An exposed β-strand flanked by mixed chemistry poses a double problem: a binder has to satisfy backbone hydrogen-bonding groups while fitting among aliphatic, aromatic and charged side chains. The site here, on a DUF6314 domain-containing protein, was of this kind, and the binder was a 66-residue minibinder. All structures and changes in binding were computed, and none was checked by experiment.

Target sequence: MTETRTPPTDLLGEWAFQRRIDDRAGRRRGTVQGRMRLLEQPDGRVLWQEKGELRWPGSDPLPVQRTLYVVPREDDEDAWMVTFADGRDFHPWRPGEVVEHPCNADLYRGLVHPPTPGSRGWSVMWECTGPDKDYSMTTLVRPA

Starting binder: MNLEELSADELIELARRSPAETAEALYREMRRRGEDREIVFVLKNDGGGPNIKKPPDLVVVPRRRR

The predicted pose of the binder on its target:
């Protein structure tokens, strides 16, 4: 019965990504295009870094970046945990399953869709709801 | 406040303390001046979600050659 989750070490390398942002509370749609790297670190963590340009309608692009880590854990339920750059836990690494990250009054629901057979592409989806937030993001990732 | 009176270092420090839309305007002023440093906005896990009221995290890097 047990199916092994795609480990982050299966995704090492350099990727191109395209992200669509549907900001319903702000009534605008944006994009991010750029590169994403997953690199194994000496301590066993996987660095997960994005660099790109954010575009909102009517505005010049902004340079953006983001750094996450995927950290090995000795946990019966989750072998890997995604953390922020400062080491705080974000969500377990559970490709194929919806994860939740409550943050104050906001709720983030995420899904990492692992590569399908015959394709090296993968995707990440996020939905955020809260008193002042209502948006979704879909990130499509493909080999650079 | 008159942005033309602020030094590049003052613009960066103000951007670190400002809401996202203001920090973006300060970045654009640095670009208008031709500053050799670049403000890069650190996306949070929400991908730089809209209407972020807290100051964004920023990284200041050398500008890439054109």
């Amino acid at each position: 019965m047990t199916e092994t989750r795609t480990p982050p070490t299966d995704l090492l390398g350099e990727w191109a990504f395209q992200r669509r942002i549907d900001d319903r509370a702000g009534r605008r749609r944006g994009t991010v295009q750029g590169r994403m790297r997953l690199l194994e670190q000496p301590d066993g963590r996987v660095l997960w870094q994005e660099k790109g340009e954010l575009r909102w309608p009517g505005s010049d692009p902004l340079p953006v970046q983001r750094t996450l880590y995927v950290v090995p854990r000795e946990d019966d339920e989750d072998a890997w945990m995604v953390t922020f750059a400062d080491g705080r836990d974000f969500h377990p690494w559970r490709p194929g399953e919806v994860v939740e990250h409550p943050c104050n009054a906001d709720l983030y629901r995420g899904l990492v869709h692992p590569p399908t057979p015959g394709s090296r592409g993968w995707s990440v989806m996020w939905e955020c709801t809260g008193p002042d937030k209502d948006y979704s993001m879909t990130t499509l990732v493909r080999p650079a | 406040m008159n942005l033309e009176e602020l030094s590049a270092d003052e613009l960066i420090e103000l951007a670190r303390r400002s809401p996202a839309e203001t920090a973006e305007a300060l970045y654009r002023e640095m670009r208008r001046r031709g500053e050799d440093r670049e403000i890069v906005f650190v996306l949070k896990n929400d991908g730089g979600g809209p209407n972020i009221k807290k100051p964004p995290d920023l990284v200041v890097v050398p500008r890439r050659r054109r």

In the starting model, binder Phe41 and Leu43 formed backbone hydrogen bonds with the target strand running from Pro63 to Gln65, and binder Val40 lay against it. Glu24, Tyr27 and Arg28 of the binder's second helix covered target Asp60, Leu62 and Pro63, while the loop after the binder's strand reached target Phe90, Tyr108 and Tyr135. Each trial was made on, and compared with, the best design so far, called the template.

Trial 1, Y27F+R28A, was predicted to be damaging. Binder Tyr27 had rested on target Leu62 and Pro63, and binder Arg28 had hydrogen bonded to the backbone of target Asp60. The variant could not be placed reliably, so its contacts offered no explanation.

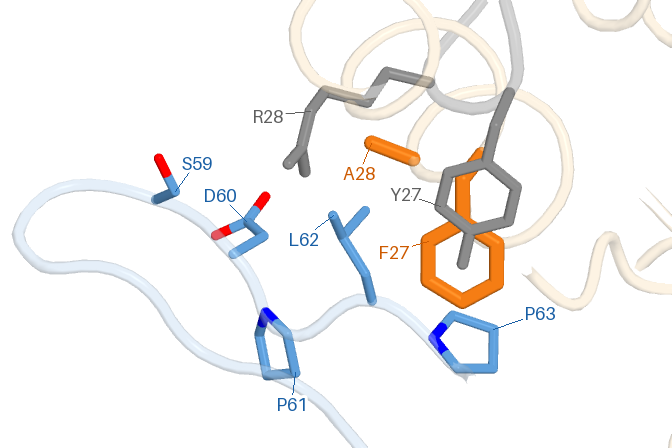
Y27F+R28A near target Asp60, Leu62 and Pro63, with old side chains gray, new ones orange and target residues blue. These views use one predicted model apiece and draw its polar contacts as dashes; the text goes by what most predictions agree on, which may be fewer bonds.

Trial 2, G48A+I52L, outperformed the template in silico. Neither loop position had made a lasting contact before. Now binder Ala48 set its methyl group against target Tyr135 and Met137, and binder Leu52 met the target's own Arg28. Either addition could have helped by burying more surface, and both were carried forward.

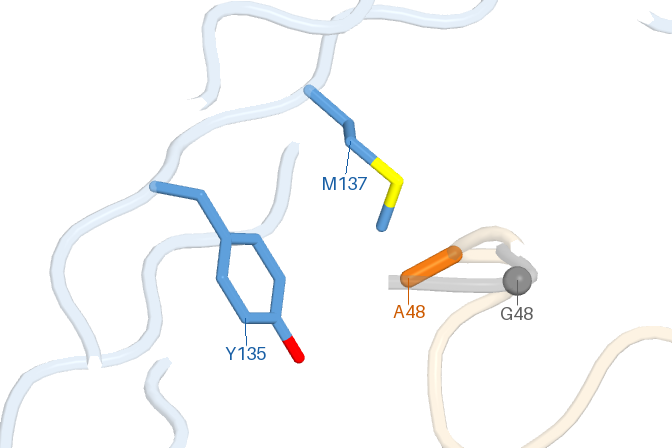
G48A beside target Tyr135 and Met137.

Trial 3, R28D+I39V, was predicted to bind far worse. Binder Arg28 had bonded to the backbone of target Asp60, whereas binder Ile39, in the strand, only grazed target Pro63. Repulsion between aspartates was plausible, but no trustworthy model of the complex emerged to support it.

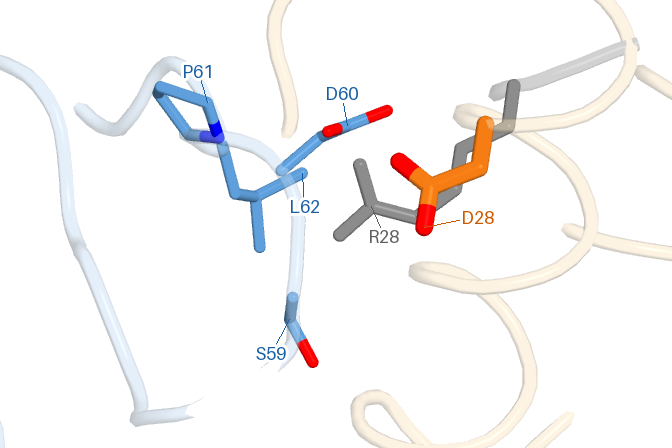
R28D with target Ser59, Asp60, Pro61 and Leu62.

Trial 4, N45F+D46G, was predicted to be neutral. Binder Phe45 kept the backbone hydrogen bond to target Arg66 and packed against target Phe84, Phe90, His101, Cys103 and Tyr108. Binder Gly46 gave up the aspartate's hydrogen bond to target Tyr135 and its packing among target Tyr108, Trp126, Tyr135 and Met137. A gain may have offset a loss, or both may have mattered little. Neither edit was kept.

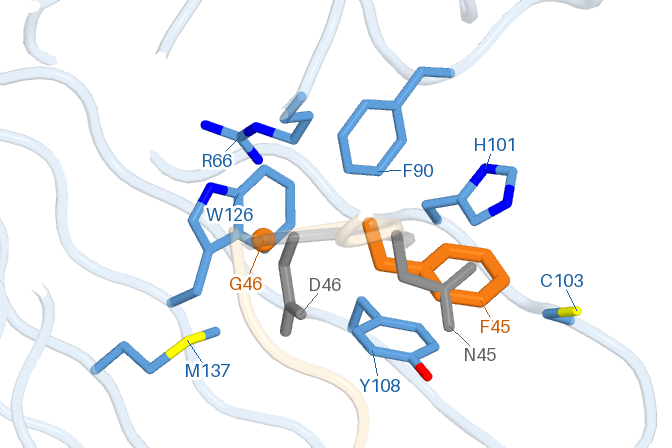
N45F+D46G among target Arg66, Phe90, His101, Tyr108 and Trp126.

In trial 5, G49P, the modelled interaction became much stronger. Binder Gly49 had merely brushed target Leu54, but the proline ring settled against target Ile21, Leu54 and Trp56. Proline offers a nonpolar surface and restricts the backbone, so it probably both covered this hydrophobic patch and steadied the loop. Binder Glu38 lost its packing on target Pro63, but the edit joined the template.

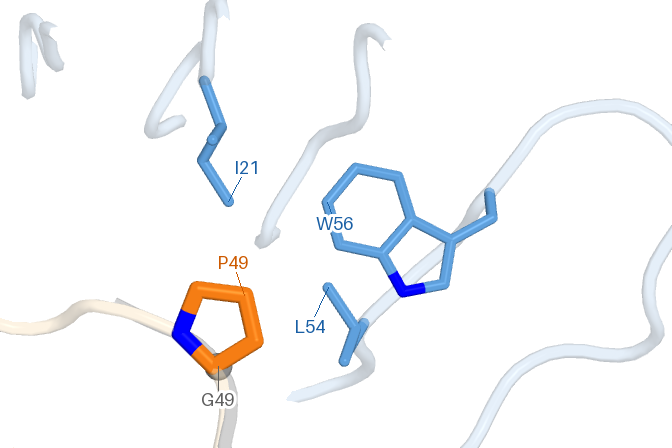
G49P beside target Ile21, Leu54 and Trp56.

Trial 6, R28S+D46L, was predicted to be strongly deleterious. Binder Arg28 by now touched the target only lightly, and serine made no lasting contact. Binder Leu46 sat among the target's aromatic rings but could not hydrogen bond to Tyr135. The backbone bond from binder Gly47 to target Arg19 also disappeared, as did packing by binder Leu43 on target Arg66 and binder Pro49 on target Leu54. Leucine may have displaced the loop, although its effect was not isolated.

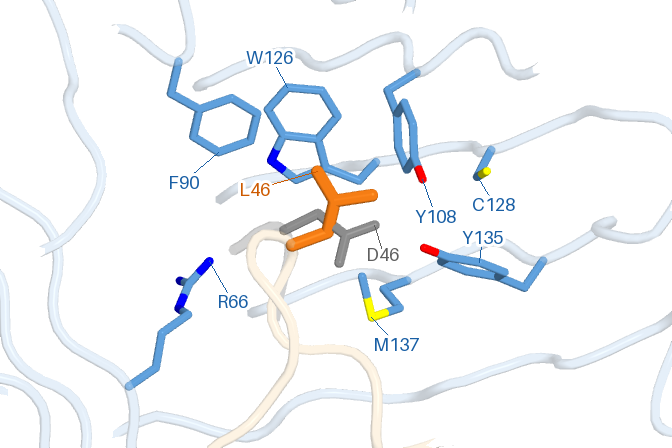
D46L among target Phe90, Tyr108, Trp126 and Tyr135.

Trial 7, Y27R+R28E, underperformed in silico. Binder Arg27 retained the contact with target Pro63 but lost Leu62, and binder Glu28 brought a negative charge close to target Asp60. Poorer nonpolar coverage, repulsion or both could have been responsible.

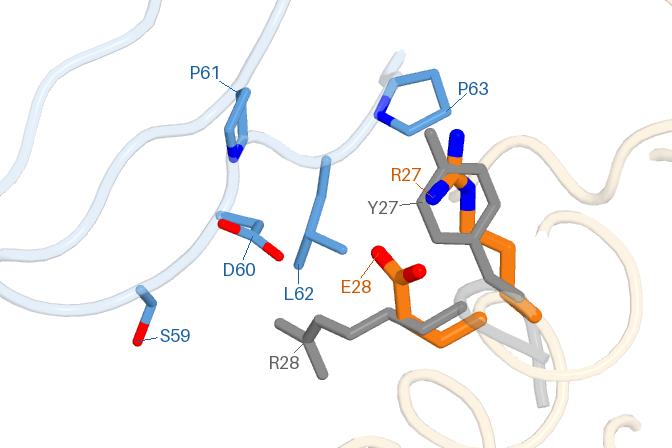
Y27R+R28E near target Asp60, Leu62 and Pro63.

Trial 8, Y27L, was predicted to bind worse. Binder Tyr27 had spanned target Leu62 and Pro63, while leucine reached only Pro63, against which binder Glu38 also packed again. This single edit suggested that hydrophobicity alone was insufficient and that the reach of the tyrosine mattered.

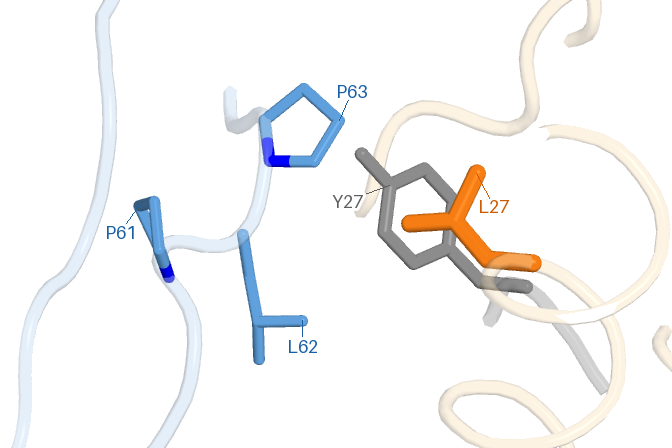
Y27L with target Pro61, Leu62 and Pro63.

In trial 9, I39V+K44G, the modelled interaction weakened. Binder position 39 stayed in marginal contact with target Pro63. Removing binder Lys44 took a positive charge away from target Lys133, which might have been expected to help, and left a glycine skimming target Arg66. The contacts did not explain the result, though glycine may have loosened the loop.

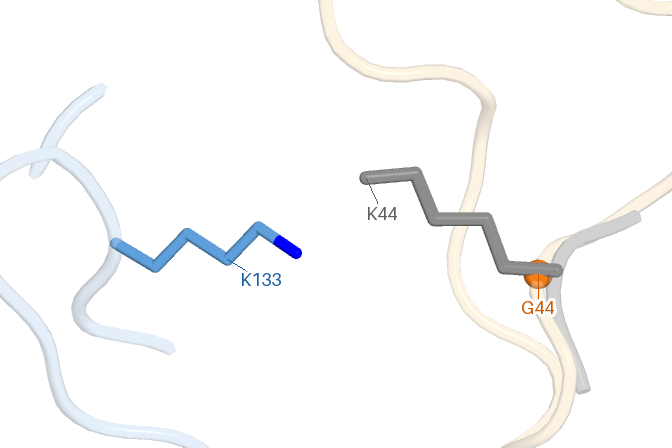
K44G near target Lys133.

Trial 10, D46W, was predicted to be severely damaging. Binder Trp46 packed against target Phe90, Tyr108 and Trp126 but lost the aspartate's contacts with target Tyr135 and Met137, including the hydrogen bond. Despite its aromatic lining, this pocket seemed poorly suited to so bulky a ring.

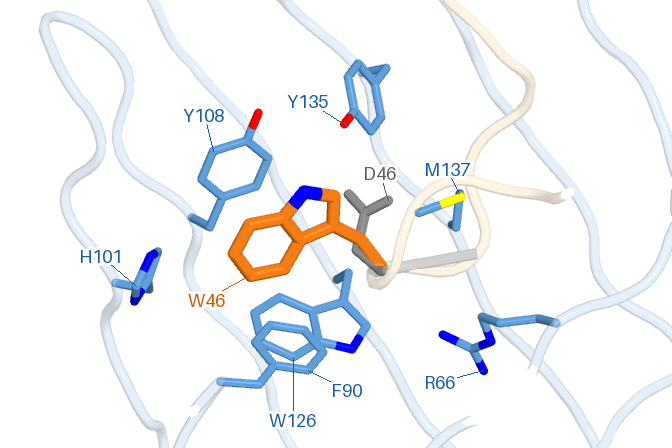
D46W among target Phe90, Tyr108, Trp126, Tyr135 and Met137.

Trial 11, D46G+L52P, was predicted to be tolerated, with no clear change. Binder Gly46 made only glancing contacts in the aromatic pocket, binder Pro52 let go of target Arg28, and binder Pro49 slipped off target Leu54. Meanwhile, binder Asn45 gained packing and a hydrogen bond with target Tyr108, which perhaps compensated. The template was left unchanged.

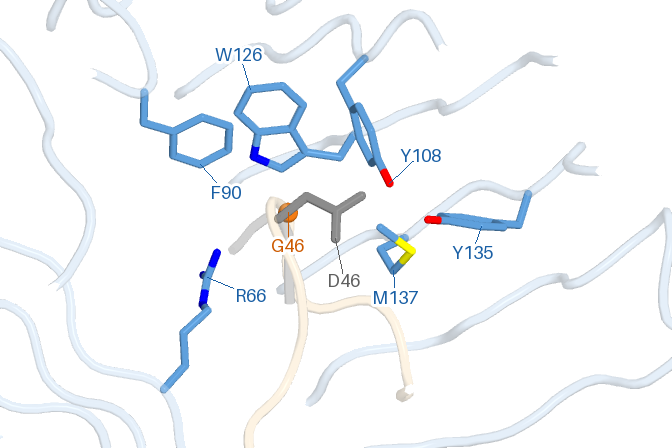
D46G with target Tyr108, Trp126, Tyr135 and Met137.

Trial 12, M30F+D46G, was predicted to be deleterious. Binder Gly46 again largely vacated the pocket, and binder Asn45 again bonded to target Tyr108, this time losing target Phe84. Binder position 30, in the second helix, had no stable target contact with either side chain. Since the other D46G variants had been neutral, an indirect effect of Phe30 was possible.

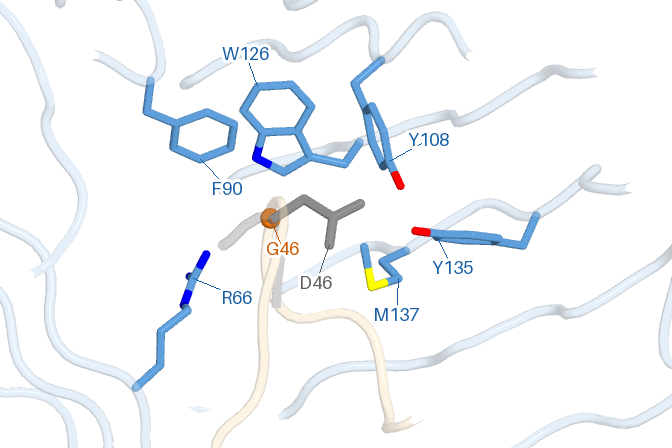
D46G near target Arg66, Phe90, Tyr108 and Trp126.

Trial 13, R28H, was predicted to be neutral. Binder His28 packed against target Asp60 and Leu62, which the arginine had only brushed. Arginine was thus apparently replaceable here, but the closer contact brought no evident benefit, and the edit was not retained.

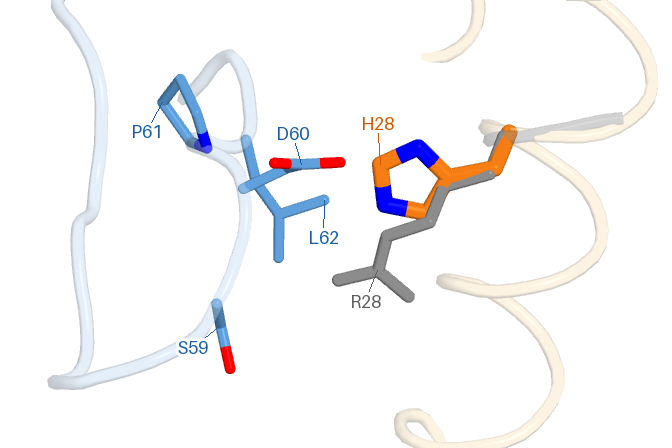
R28H beside target Ser59, Asp60 and Leu62.

Trial 14, Y27F+L43I, underperformed by a wide margin in silico. Binder Phe27 still covered target Leu62 and Pro63, and binder Ile43 preserved both the packing on target Val64 and Arg66 and the backbone pairing with Gln65. These contacts did not account for the drop. Farther along, binder Gly47 lost its bond to target Arg19, so β-branching at position 43 may have redirected the loop, though the missing tyrosine hydroxyl could also have mattered.

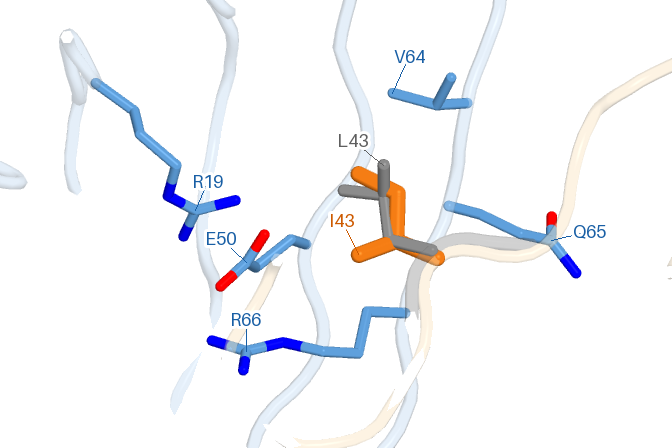
L43I with target Arg19, Val64, Gln65 and Arg66.

Trial 15, Y27L+E38I, was predicted to bind much worse. Binder Leu27 held neither target Leu62 nor Pro63, binder Ile38 lost the glutamate's faint contact with Pro63, and the binder moved on the target. Y27L alone had cost less, suggesting that the strand edit compounded the loss.

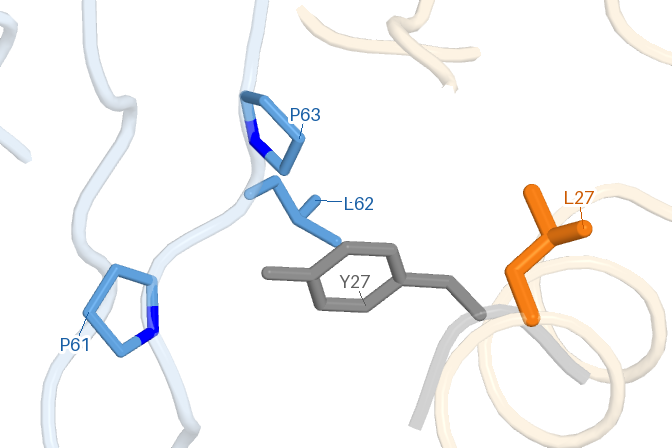
Y27L near target Pro61, Leu62 and Pro63.

With trial 16, V42Q+D46S, the modelled interaction got weaker. Binder Gln42, in the strand, gained packing and a hydrogen bond with target Gln65. Binder Ser46 still bonded to target Tyr135 but no longer packed against it or Met137. Hydrogen bonds were evidently no guarantee of improvement, and the cost may have lain in reduced packing or in losing the strand-favoring valine.

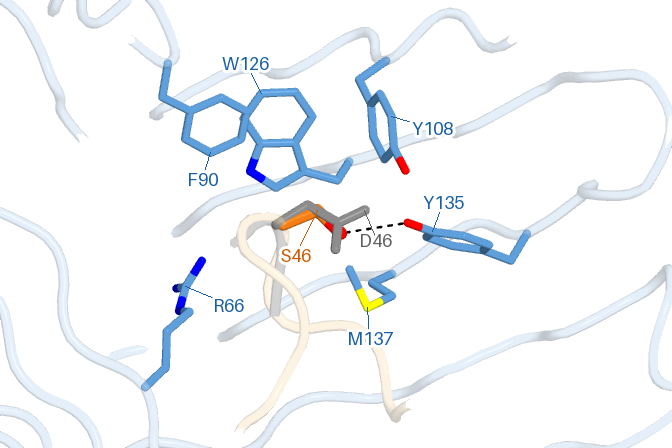
D46S among target Tyr108, Trp126, Tyr135 and Met137.

Trial 17, E24I+N45P, was predicted to be advantageous. In the helix, binder Ile24 replaced a charged neighbor of target Leu62 with a nonpolar one. Binder Pro45 preserved the packing on target Phe84 and Phe90 and the backbone bond to target Arg66. The backbone of binder Asp46 now bonded to Arg66 too, while binder Phe41 came off Leu62. A better hydrophobic match or a stiffer loop could have explained the gain, and both edits entered the template.

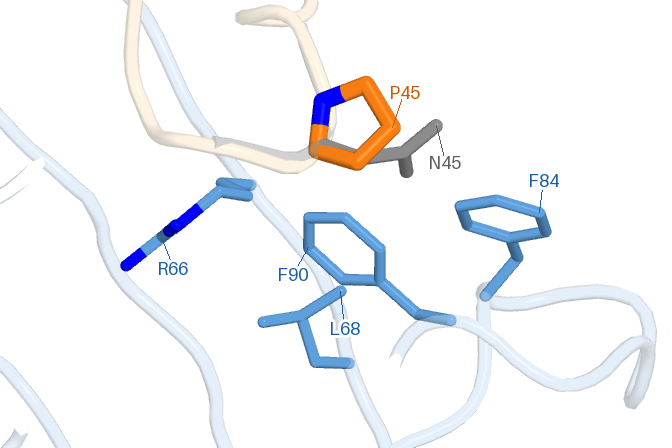
N45P beside target Arg66, Leu68, Phe84 and Phe90.

Trial 18, V40S+P45I, was predicted to be highly deleterious. Binder Val40 had lain along target Pro63, Val64 and Gln65, whereas serine scarcely reached Gln65. The binder shifted, taking its Ile45 away from target Arg66, Phe84 and Phe90 into loose contact with target Asp23, Arg28, Tyr135 and Met137. Binder Leu43, Gly47 and Ala48 also lost contacts. Either edit could have unseated the strand and loop, and neither was kept.

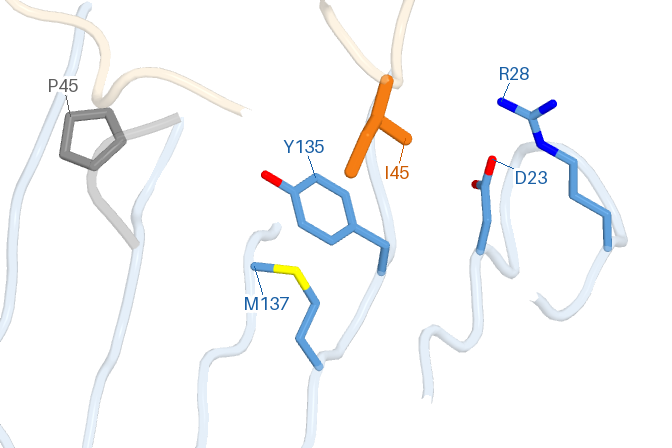
P45I, with the old binder laid onto the new pose, near target Asp23, Arg28, Tyr135 and Met137.

The best design overall came from trial 17 and carried E24I+N45P+G48A+G49P+I52L. It was predicted to bind far better than the start, and its interface was modelled with confidence.

Final binder: MNLEELSADELIELARRSPAETAIALYREMRRRGEDREIVFVLKPDGAPPNLKKPPDLVVVPRRRR

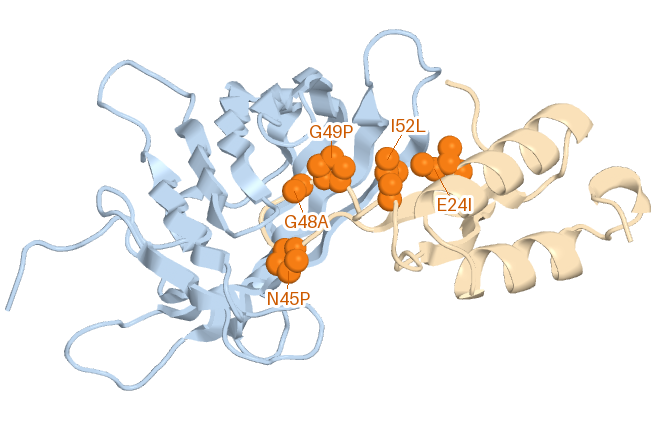
The final complex, with the target pale blue, the binder pale orange and side chains that differ from the start as orange spheres.

The predictions favored a binder whose Phe41 and Leu43 paired through the backbone with the target strand, with its Val40 packed alongside. On the binder's helix, they favored Tyr27 across target Leu62 and Pro63, with nonpolar Ile24 nearby and arginine or histidine at position 28. In the binder's loop, the clearest preference was for Pro49 against target Ile21, Leu54 and Trp56. Compact, nonpolar Pro45 and Ala48 also suited that loop, although they, like Ile24 and Leu52, were favored only as members of paired edits. Binder Asp46 supplied both packing and a hydrogen bond in the aromatic pocket, where glycine was tolerated in some combinations.

The predictions argued most directly against tryptophan at binder position 46 and leucine at 27. With less certainty, because the edits came in pairs, they also disfavored leucine at 46, an acidic residue at 28 near target Asp60, serine at 40, glycine at 44, and isoleucine at 38, 43 or 45.